# Tuning a minibinder against a DUF4442 protein

The target is a DUF4442 domain-containing protein from Solirubrobacterales.

Target sequence: MADLEPLRAGLEQAVPFNQHLGLVIEEVALGRGVVRLPDDEQLRNHTGSQHASALFAAGQAASAAAIAAAFVDQLPHLELLPQDSQINYNKVSRGPILATGVLGSDPEALLDELSRAGCVEFTVDVSLVDGAKDTVATLTVRWLVRHAQEK

Starting minibinder: SKEEKEYLKMLAKVMDPKDYDKLSDKEKKELEKLADSMSSAAKFFVAIMAKQGKGKEFREFYEKYGEDMDAREFIRNLAKEMAKKR

Predicted structure:
Amino acid sequence: MADLEPLRAGLEQAVPFNQHLGLVIEEVALGRGVVRLPDDEQLRNHTGSQHASALFAAGQAASAAAIAAAFVDQLPHLELLPQDSQINYNKVSRGPILATGVLGSDPEALLDELSRAGCVEFTVDVSLVDGAKDTVATLTVRWLVRHAQEK
Amino acid sequence: SKEEKEYLKMLAKVMDPKDYDKLSDKEKKELEKLADSMSSAAKFFVAIMAKQGKGKEFREFYEKYGEDMDAREFIRNLAKEMAKKR
């Protein structure tokens, strides 16, 4: 199968804000992305847990990693746009966080719709798990993918 | 593959826009044809490097290691090196 390591590495390098947070993309696979948020003091809130906004950023990055392989062949010609997100903070988090994004839709069906309609909307579900293996947050991201405007 | 290695060799010379602009139309078309030998994932990675102005880093790594690796190994190891600089 195709080697996706260059895609994983490119995504890890592509977003300055994610690099600033120290996000590590652990996995990029078809329909799945895994991102690690480090346990850095500057990312903690005053109680020692991970800042809620850092959790959101890790989850958003995992959702992007979850969809990248499905669209990899067309990426230079596409806009990938988050439209909205909903995050639930379920437990106080401690230590490093692993955010796992999963694309529930069939990648081939999404590509067919993109080809037919010029755009497609879908969701990615993300779970965020801390060092104690607890799910500390869940996130759903709604994406729009469409052909980029030619200039 | 041989085409992939030739692509990386040419890209090392011209990832910097000033060097790309020196290519003839024939040379630019040849570069485009060679690019088709690369996986979409590899093309994405090198596009990110180019967009970030990393042509010097690409060229230096190629000059040091490019003849000693196949293309997949080269891209993988370059990605690891770039991550260390962050």

Every structure and binding effect described here is a prediction, not a measurement.

## 1. What do F44Y and R76S do?

Binder F44, in helix 4, packs against target L7, G10, L11 and L75. R76, in helix 6, salt-bridges target D3 and touches E5.

Result: Predicted binding is essentially unchanged, so the start remains the running best. Tyrosine keeps the ring's contacts, while serine loses arginine's, suggesting that the salt bridge is dispensable.

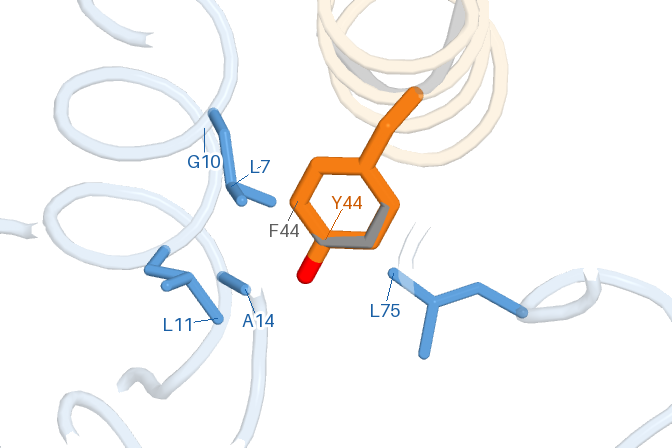
F44Y near target L7, G10, L11 and L75, with the old side chain gray, the new orange and target residues blue. In every panel, a dashed line is a polar contact in that particular model; the description keeps to bonds found in a majority of the models.

## 2. How do Q52F and A79K fare?

Binder Q52 (helix 4) hydrogen-bonds to target Q13's backbone, and A79 (helix 6) grazes target A9.

Result: The modelled interface deteriorates sharply. No reliable binding arrangement emerges, so whether either larger side chain crowds the target is uncertain.

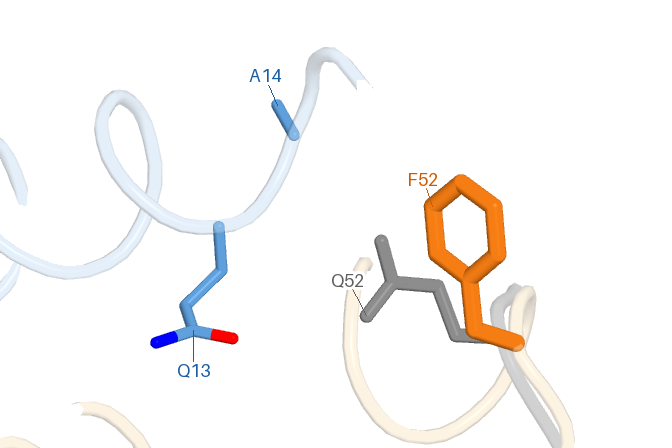
Q52F, overlaid on the earlier pose, near target Q13 and A14.

## 3. What about I48R with R72D?

Binder I48 (helix 4) rests on target G10, Q13 and A14, while R72 (helix 6) salt-bridges target D3.

Result: The pair is expected to hurt binding. R48 gives up Q13, and D72 makes no lasting contact. Lost packing or an acid placed near acidic D3 could be responsible.

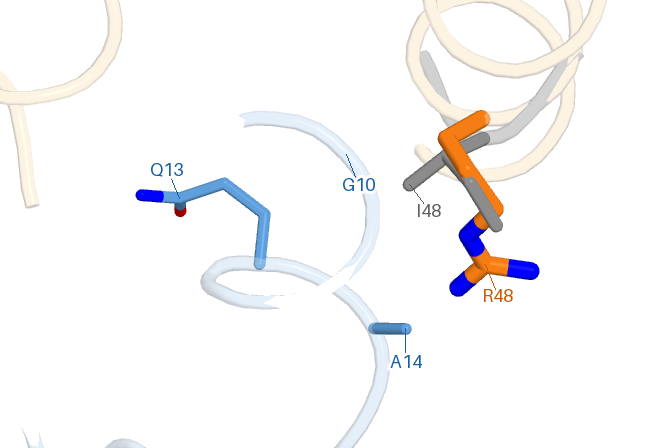
I48R beside target G10, Q13 and A14.

## 4. What follows from A42V and I75M?

Both binder positions face target P6: A42 brushes it from helix 4, and I75 packs against it from helix 6.

Result: This variant is predicted to diminish binding. V42 now packs on P6 and binder R86 salt-bridges target E12, but M75 loses its hold. Flexible methionine may cover the proline less well than branched isoleucine.

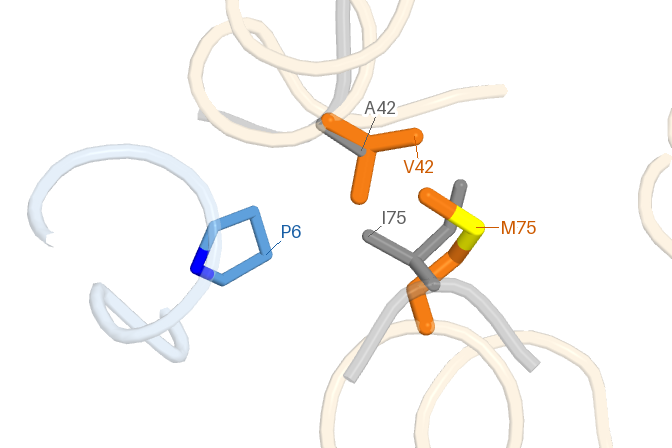
A42V and I75M around target P6.

## 5. What happens with R76H and A79S?

In binder helix 6, R76 reaches target D3 and E5, while A79 just skims A9.

Result: The modelled interface improves, making this the running best. H76 hydrogen-bonds to D3 and packs on D3 and E5, while binder S79 and K80 both settle against E5. Compact polar side chains may suit this acidic patch, though neither substitution is tested alone.

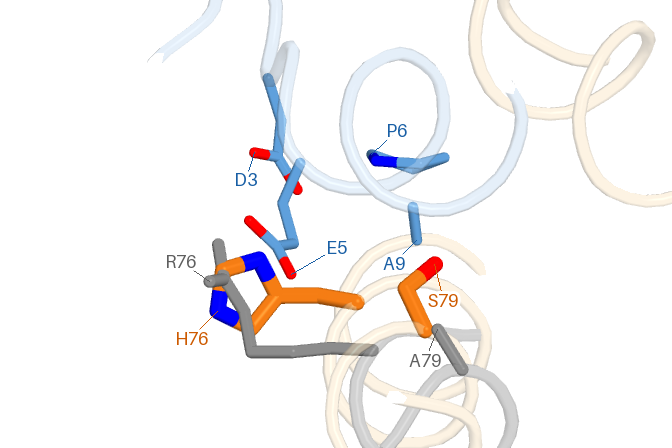
R76H and A79S with target D3, E5, P6 and A9.

## 6. How do Q52S and K80N compare?

Binder Q52 packs on target Q13 and hydrogen-bonds to its backbone. K80, in helix 6, lies against target E5.

Result: Predicted binding declines, and the running best stands. S52 hardly reaches Q13, and both N80 and binder S79 lose E5. The shorter side chains probably fail to span the gap.

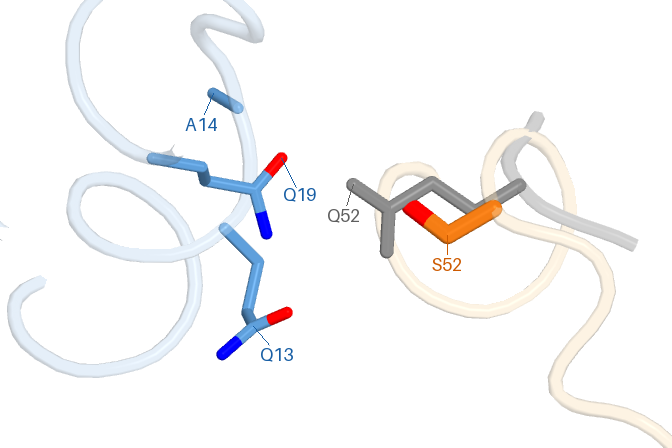
Q52S near target Q13, A14 and Q19.

## 7. What do A41I and F45T bring?

In binder helix 4, A41 sits against target P6 and L7, and F45 covers P6 and A9.

Result: A large loss of binding is predicted, with no dependable pose. Isoleucine may overfill a tight spot, or threonine may leave the ring's nonpolar patch uncovered.

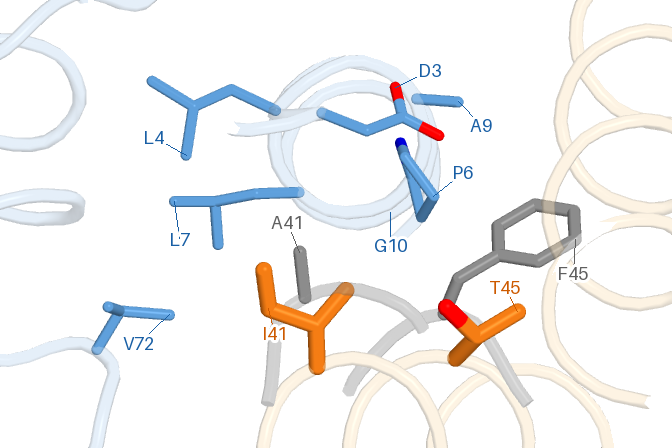
A41I and F45T around target P6, L7 and A9.

## 8. Where do S79Y and M82T lead?

Along binder helix 6, S79 touches target E5, and M82 makes a backbone hydrogen bond with target Q13.

Result: These substitutions are expected to hurt badly. Y79 hydrogen-bonds to E5 and packs on E5 and A9, and T82 bonds to Q13. Yet the binder shifts, its I48 losing Q13 and its K80 losing E5. Tyrosine's bulk may force that move.

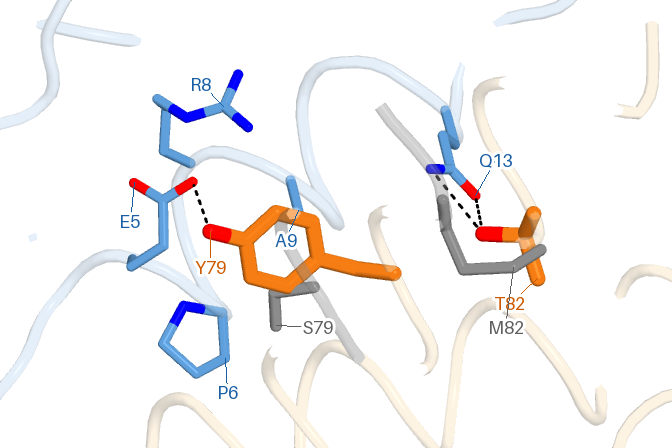
S79Y and M82T near target E5, A9 and Q13.

## 9. What is the effect of K80Q and R86K?

Binder K80 leans on target E5, while R86, in the terminal loop, lies near the like-charged target R8.

Result: The modelled interface holds level, and neither substitution is kept. Q80 still touches E5, and K86 grazes target Q19. Reach may matter more than charge at position 80.

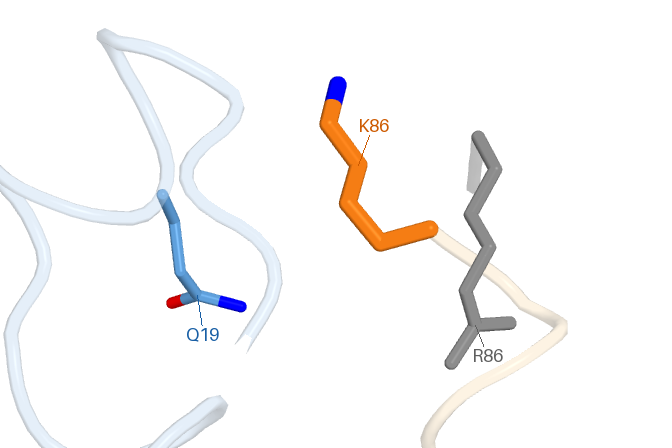
R86K near target Q19, with the old binder overlaid on the new pose.

## 10. How do S40N and I48H play out?

In binder helix 4, S40 packs on target V72 and D73 and hydrogen-bonds to D73. I48 covers target G10, Q13 and A14.

Result: The variant is predicted to diminish binding. N40 keeps serine's contacts and adds a bond to D73's backbone, but H48 retains only A14. As in variant 3, thinner packing at position 48 is a plausible cause.

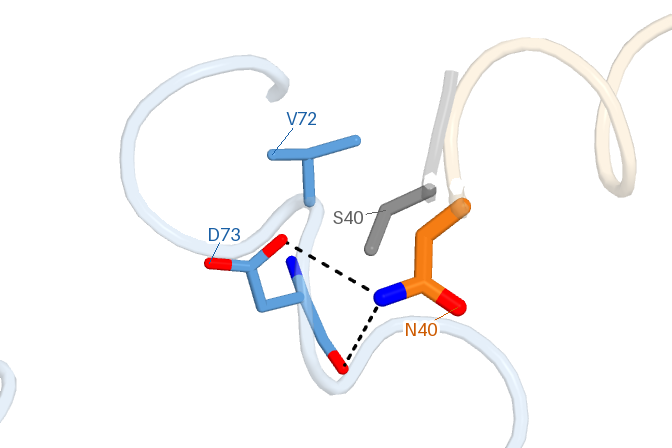
S40N beside target V72 and D73.

## 11. What comes of A41P and A42Q?

These neighbors in binder helix 4 face target P6, with A41 also touching L7 and A42 making only glancing contact.

Result: The modelled interface deteriorates. P41 adds target L4 and V72, Q42 packs on P6, and binder R72 salt-bridges D3. However, binder H76 switches its hydrogen bond from D3 to E5, which S79 and K80 both release. Proline may distort the helix and unsettle the fit.

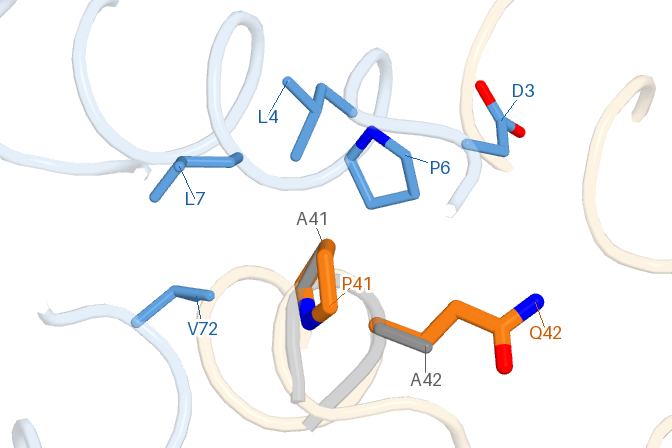
A41P and A42Q near target L4, P6, L7 and V72.

## 12. And A41T with S79F?

Binder A41 nestles against target P6 and L7, and S79 against E5.

Result: Predicted binding falls steeply, and the binder finds no convincing placement. Every enlargement tried at either position has come with a loss, suggesting little spare room, though each had a partner substitution.

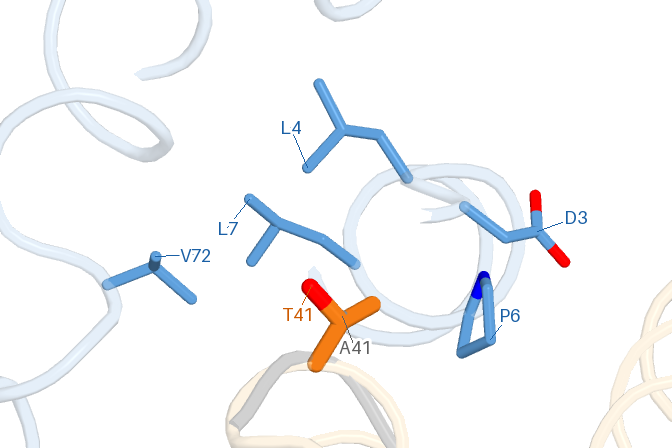
A41T, overlaid on the earlier pose, near target P6 and L7.

## 13. How about Q52R and S79A?

Binder Q52 contacts target Q13, including its backbone, and S79 meets target E5.

Result: The pair is expected to make little difference and is set aside. R52 keeps the backbone bond, packs on target P16 and hydrogen-bonds to Q19. A79 still touches E5, so small size may count for more than serine's hydroxyl.

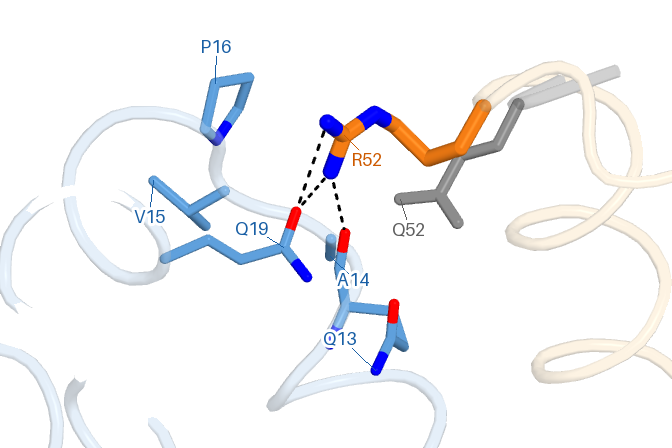
Q52R with target Q13, P16 and Q19.

## 14. What do R72E and H76T change?

In binder helix 6, R72 now only brushes target D3, while H76 hydrogen-bonds to D3 and packs on D3 and E5.

Result: Predicted binding stays about level, as does the choice of running best. E72 has no stable partner and T76 keeps only E5. Binder F45 gains target G10, A41 loses L7, and S79 trades E5 for P6. Bonding to D3 appears optional.

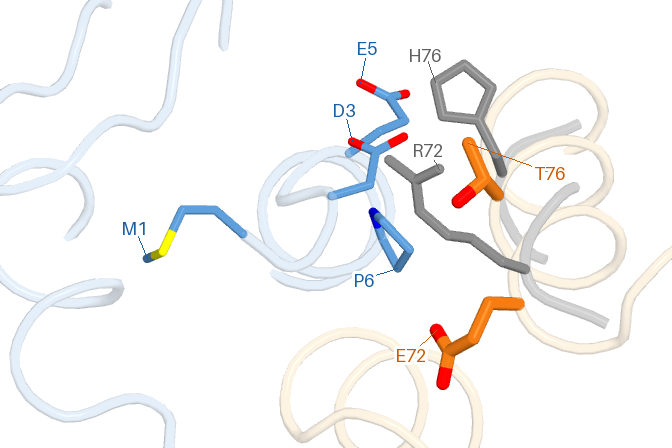
H76T and R72E near target D3, E5 and P6.

## 15. What results from S40R and F44W?

Binder S40 sits on target V72 and D73, and F44 occupies the patch formed by target L7, G10, L11 and L75.

Result: The modelled interface deteriorates markedly. W44 keeps the same partners, while R40 bonds to D73's backbone but loses V72. The binder shifts, and despite fresh contacts elsewhere, its F45 leaves P6 and its S79 leaves E5. Added bulk at either site may displace helix 4.

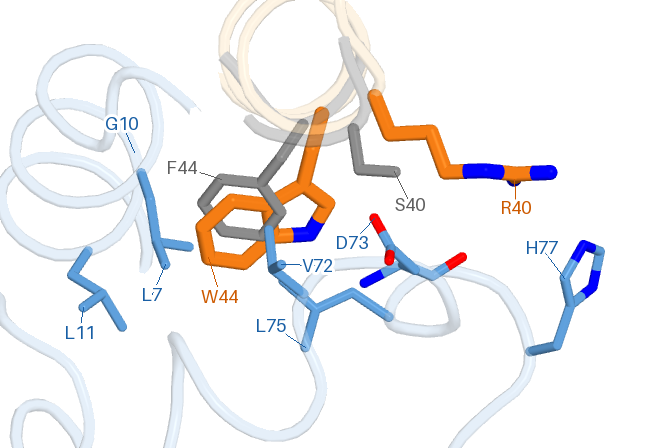
F44W and S40R near target L7, L11, V72, D73 and L75.

## 16. How do Q52L and A83S perform?

Binder Q52 packs on and hydrogen-bonds to target Q13. A83, in helix 6, lightly touches target R8, E12 and Q13.

Result: Together they are predicted to boost binding, and this variant becomes the running best. L52 keeps the packing without the bond, while S83 hydrogen-bonds to R8 and E12. A hydroxyl, able to donate and accept, plausibly suits these opposite charges.

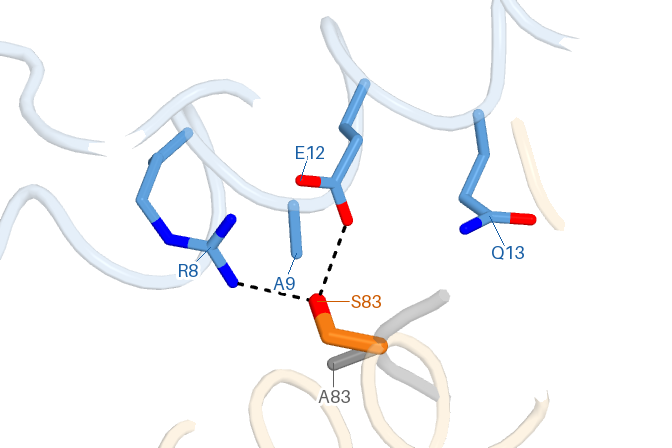
A83S among target R8, A9, E12 and Q13.

## 17. What does F44Y do alongside K84R?

Binder F44 still covers target L7, G10, L11 and L75, whereas K84, in helix 6, has no lasting target contact.

Result: The modelled interface is comparable, so the running best stays. Y44 again preserves the packing, and R84 grazes target E12 and Q13. Binder M82 bonds to Q13 and R86 touches V24, perhaps offsetting S83's lost bond to E12.

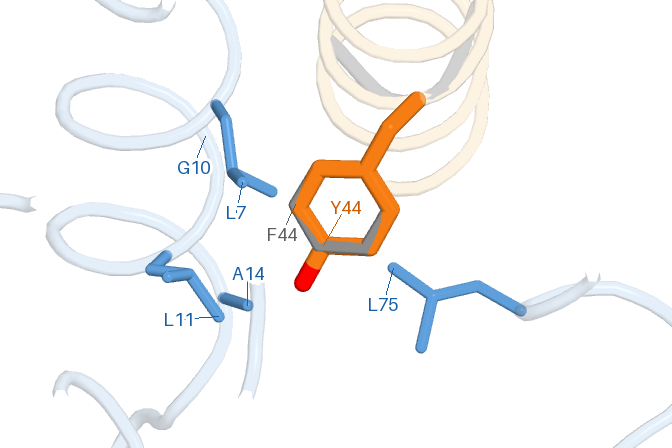
F44Y with target L7, G10, L11 and L75.

## 18. What about L52Q with K54L?

Binder L52 rests on target Q13, while K54, in helix 5, makes no steady contact.

Result: No clear change in binding is predicted, and neither substitution carries forward. Both new residues only skim Q13, with Q52 also brushing A14, and binder M82 gains a backbone bond to Q13. Restoring glutamine costs little here, hinting that S83 drove variant 16's gain.

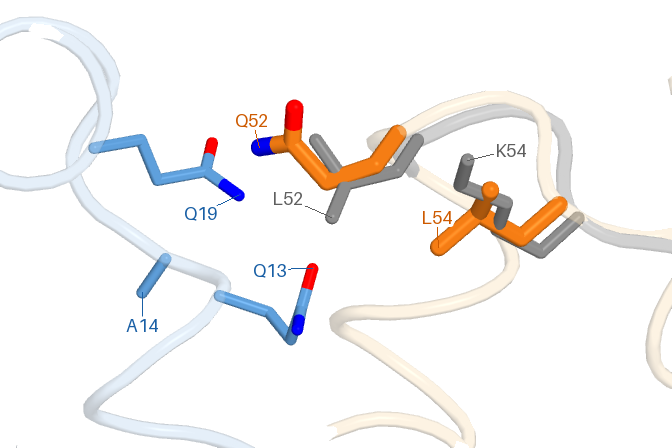
L52Q and K54L near target Q13, A14 and Q19.

## 19. What is the effect of K84R and K85R?

Neither lysine, at the end of binder helix 6, engages the target consistently.

Result: Expected binding is much the same. R84 hydrogen-bonds with target E12 and Q19. R85 salt-bridges target E5, bonds to E26's backbone and packs near the like-charged R8. Repulsion might offset the gains, but the contacts don't explain the tie.

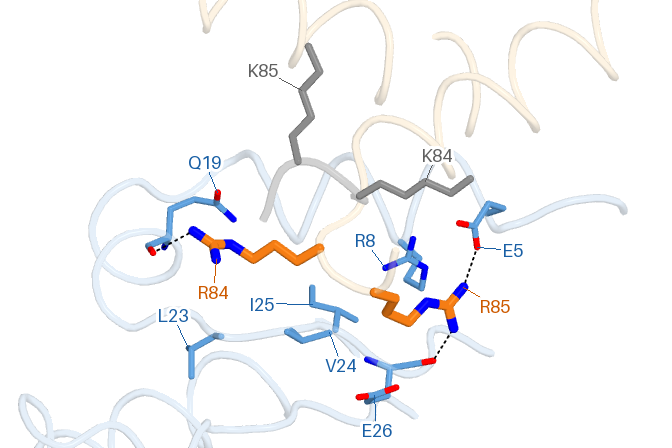
K85R and K84R near target E5, R8, Q19 and E26, with the old binder overlaid on the new pose.

## What does this target want from a binder?

The best design overall is variant 16, carrying Q52L, R76H, A79S and A83S. Its modelled interface is confident and far better than the start's.

Final sequence: SKEEKEYLKMLAKVMDPKDYDKLSDKEKKELEKLADSMSSAAKFFVAIMAKLGKGKEFREFYEKYGEDMDAREFIHNLSKEMSKKR

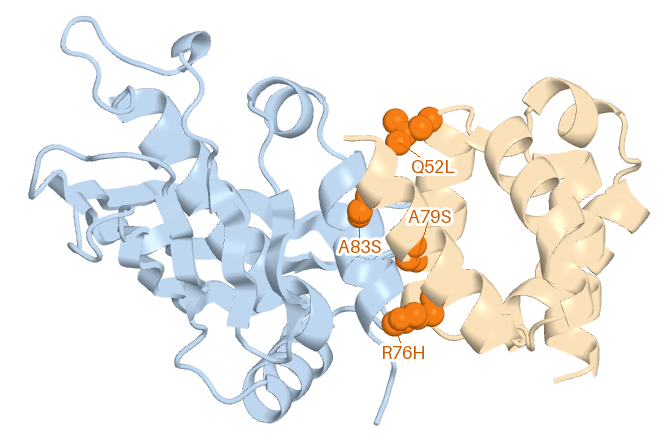
The final complex, with the target pale blue, the binder pale orange and side chains that differ from the start as orange spheres.

The predictions favor a closely fitted, largely nonpolar core. Binder position 44 suits phenylalanine or tyrosine over target L7, G10, L11 and L75. Binder A41, F45 and I75 surround target P6, I48 covers G10, Q13 and A14, and a small polar S40 meets V72 and D73.

At the edges, they favor compact polar residues: binder H76 and S79 by target D3 and E5, and S83 between R8 and E12. Position 79 also accepts alanine. Leucine, glutamine or arginine can serve at 52, and lysine or glutamine at 80.

They argue against larger side chains at binder 41 and 79, arginine or histidine at 48, and combined bulk at 40 and 44, although paired substitutions leave individual blame uncertain. Extra contacts alone do not ensure stronger predicted binding, especially when they disturb the existing fit.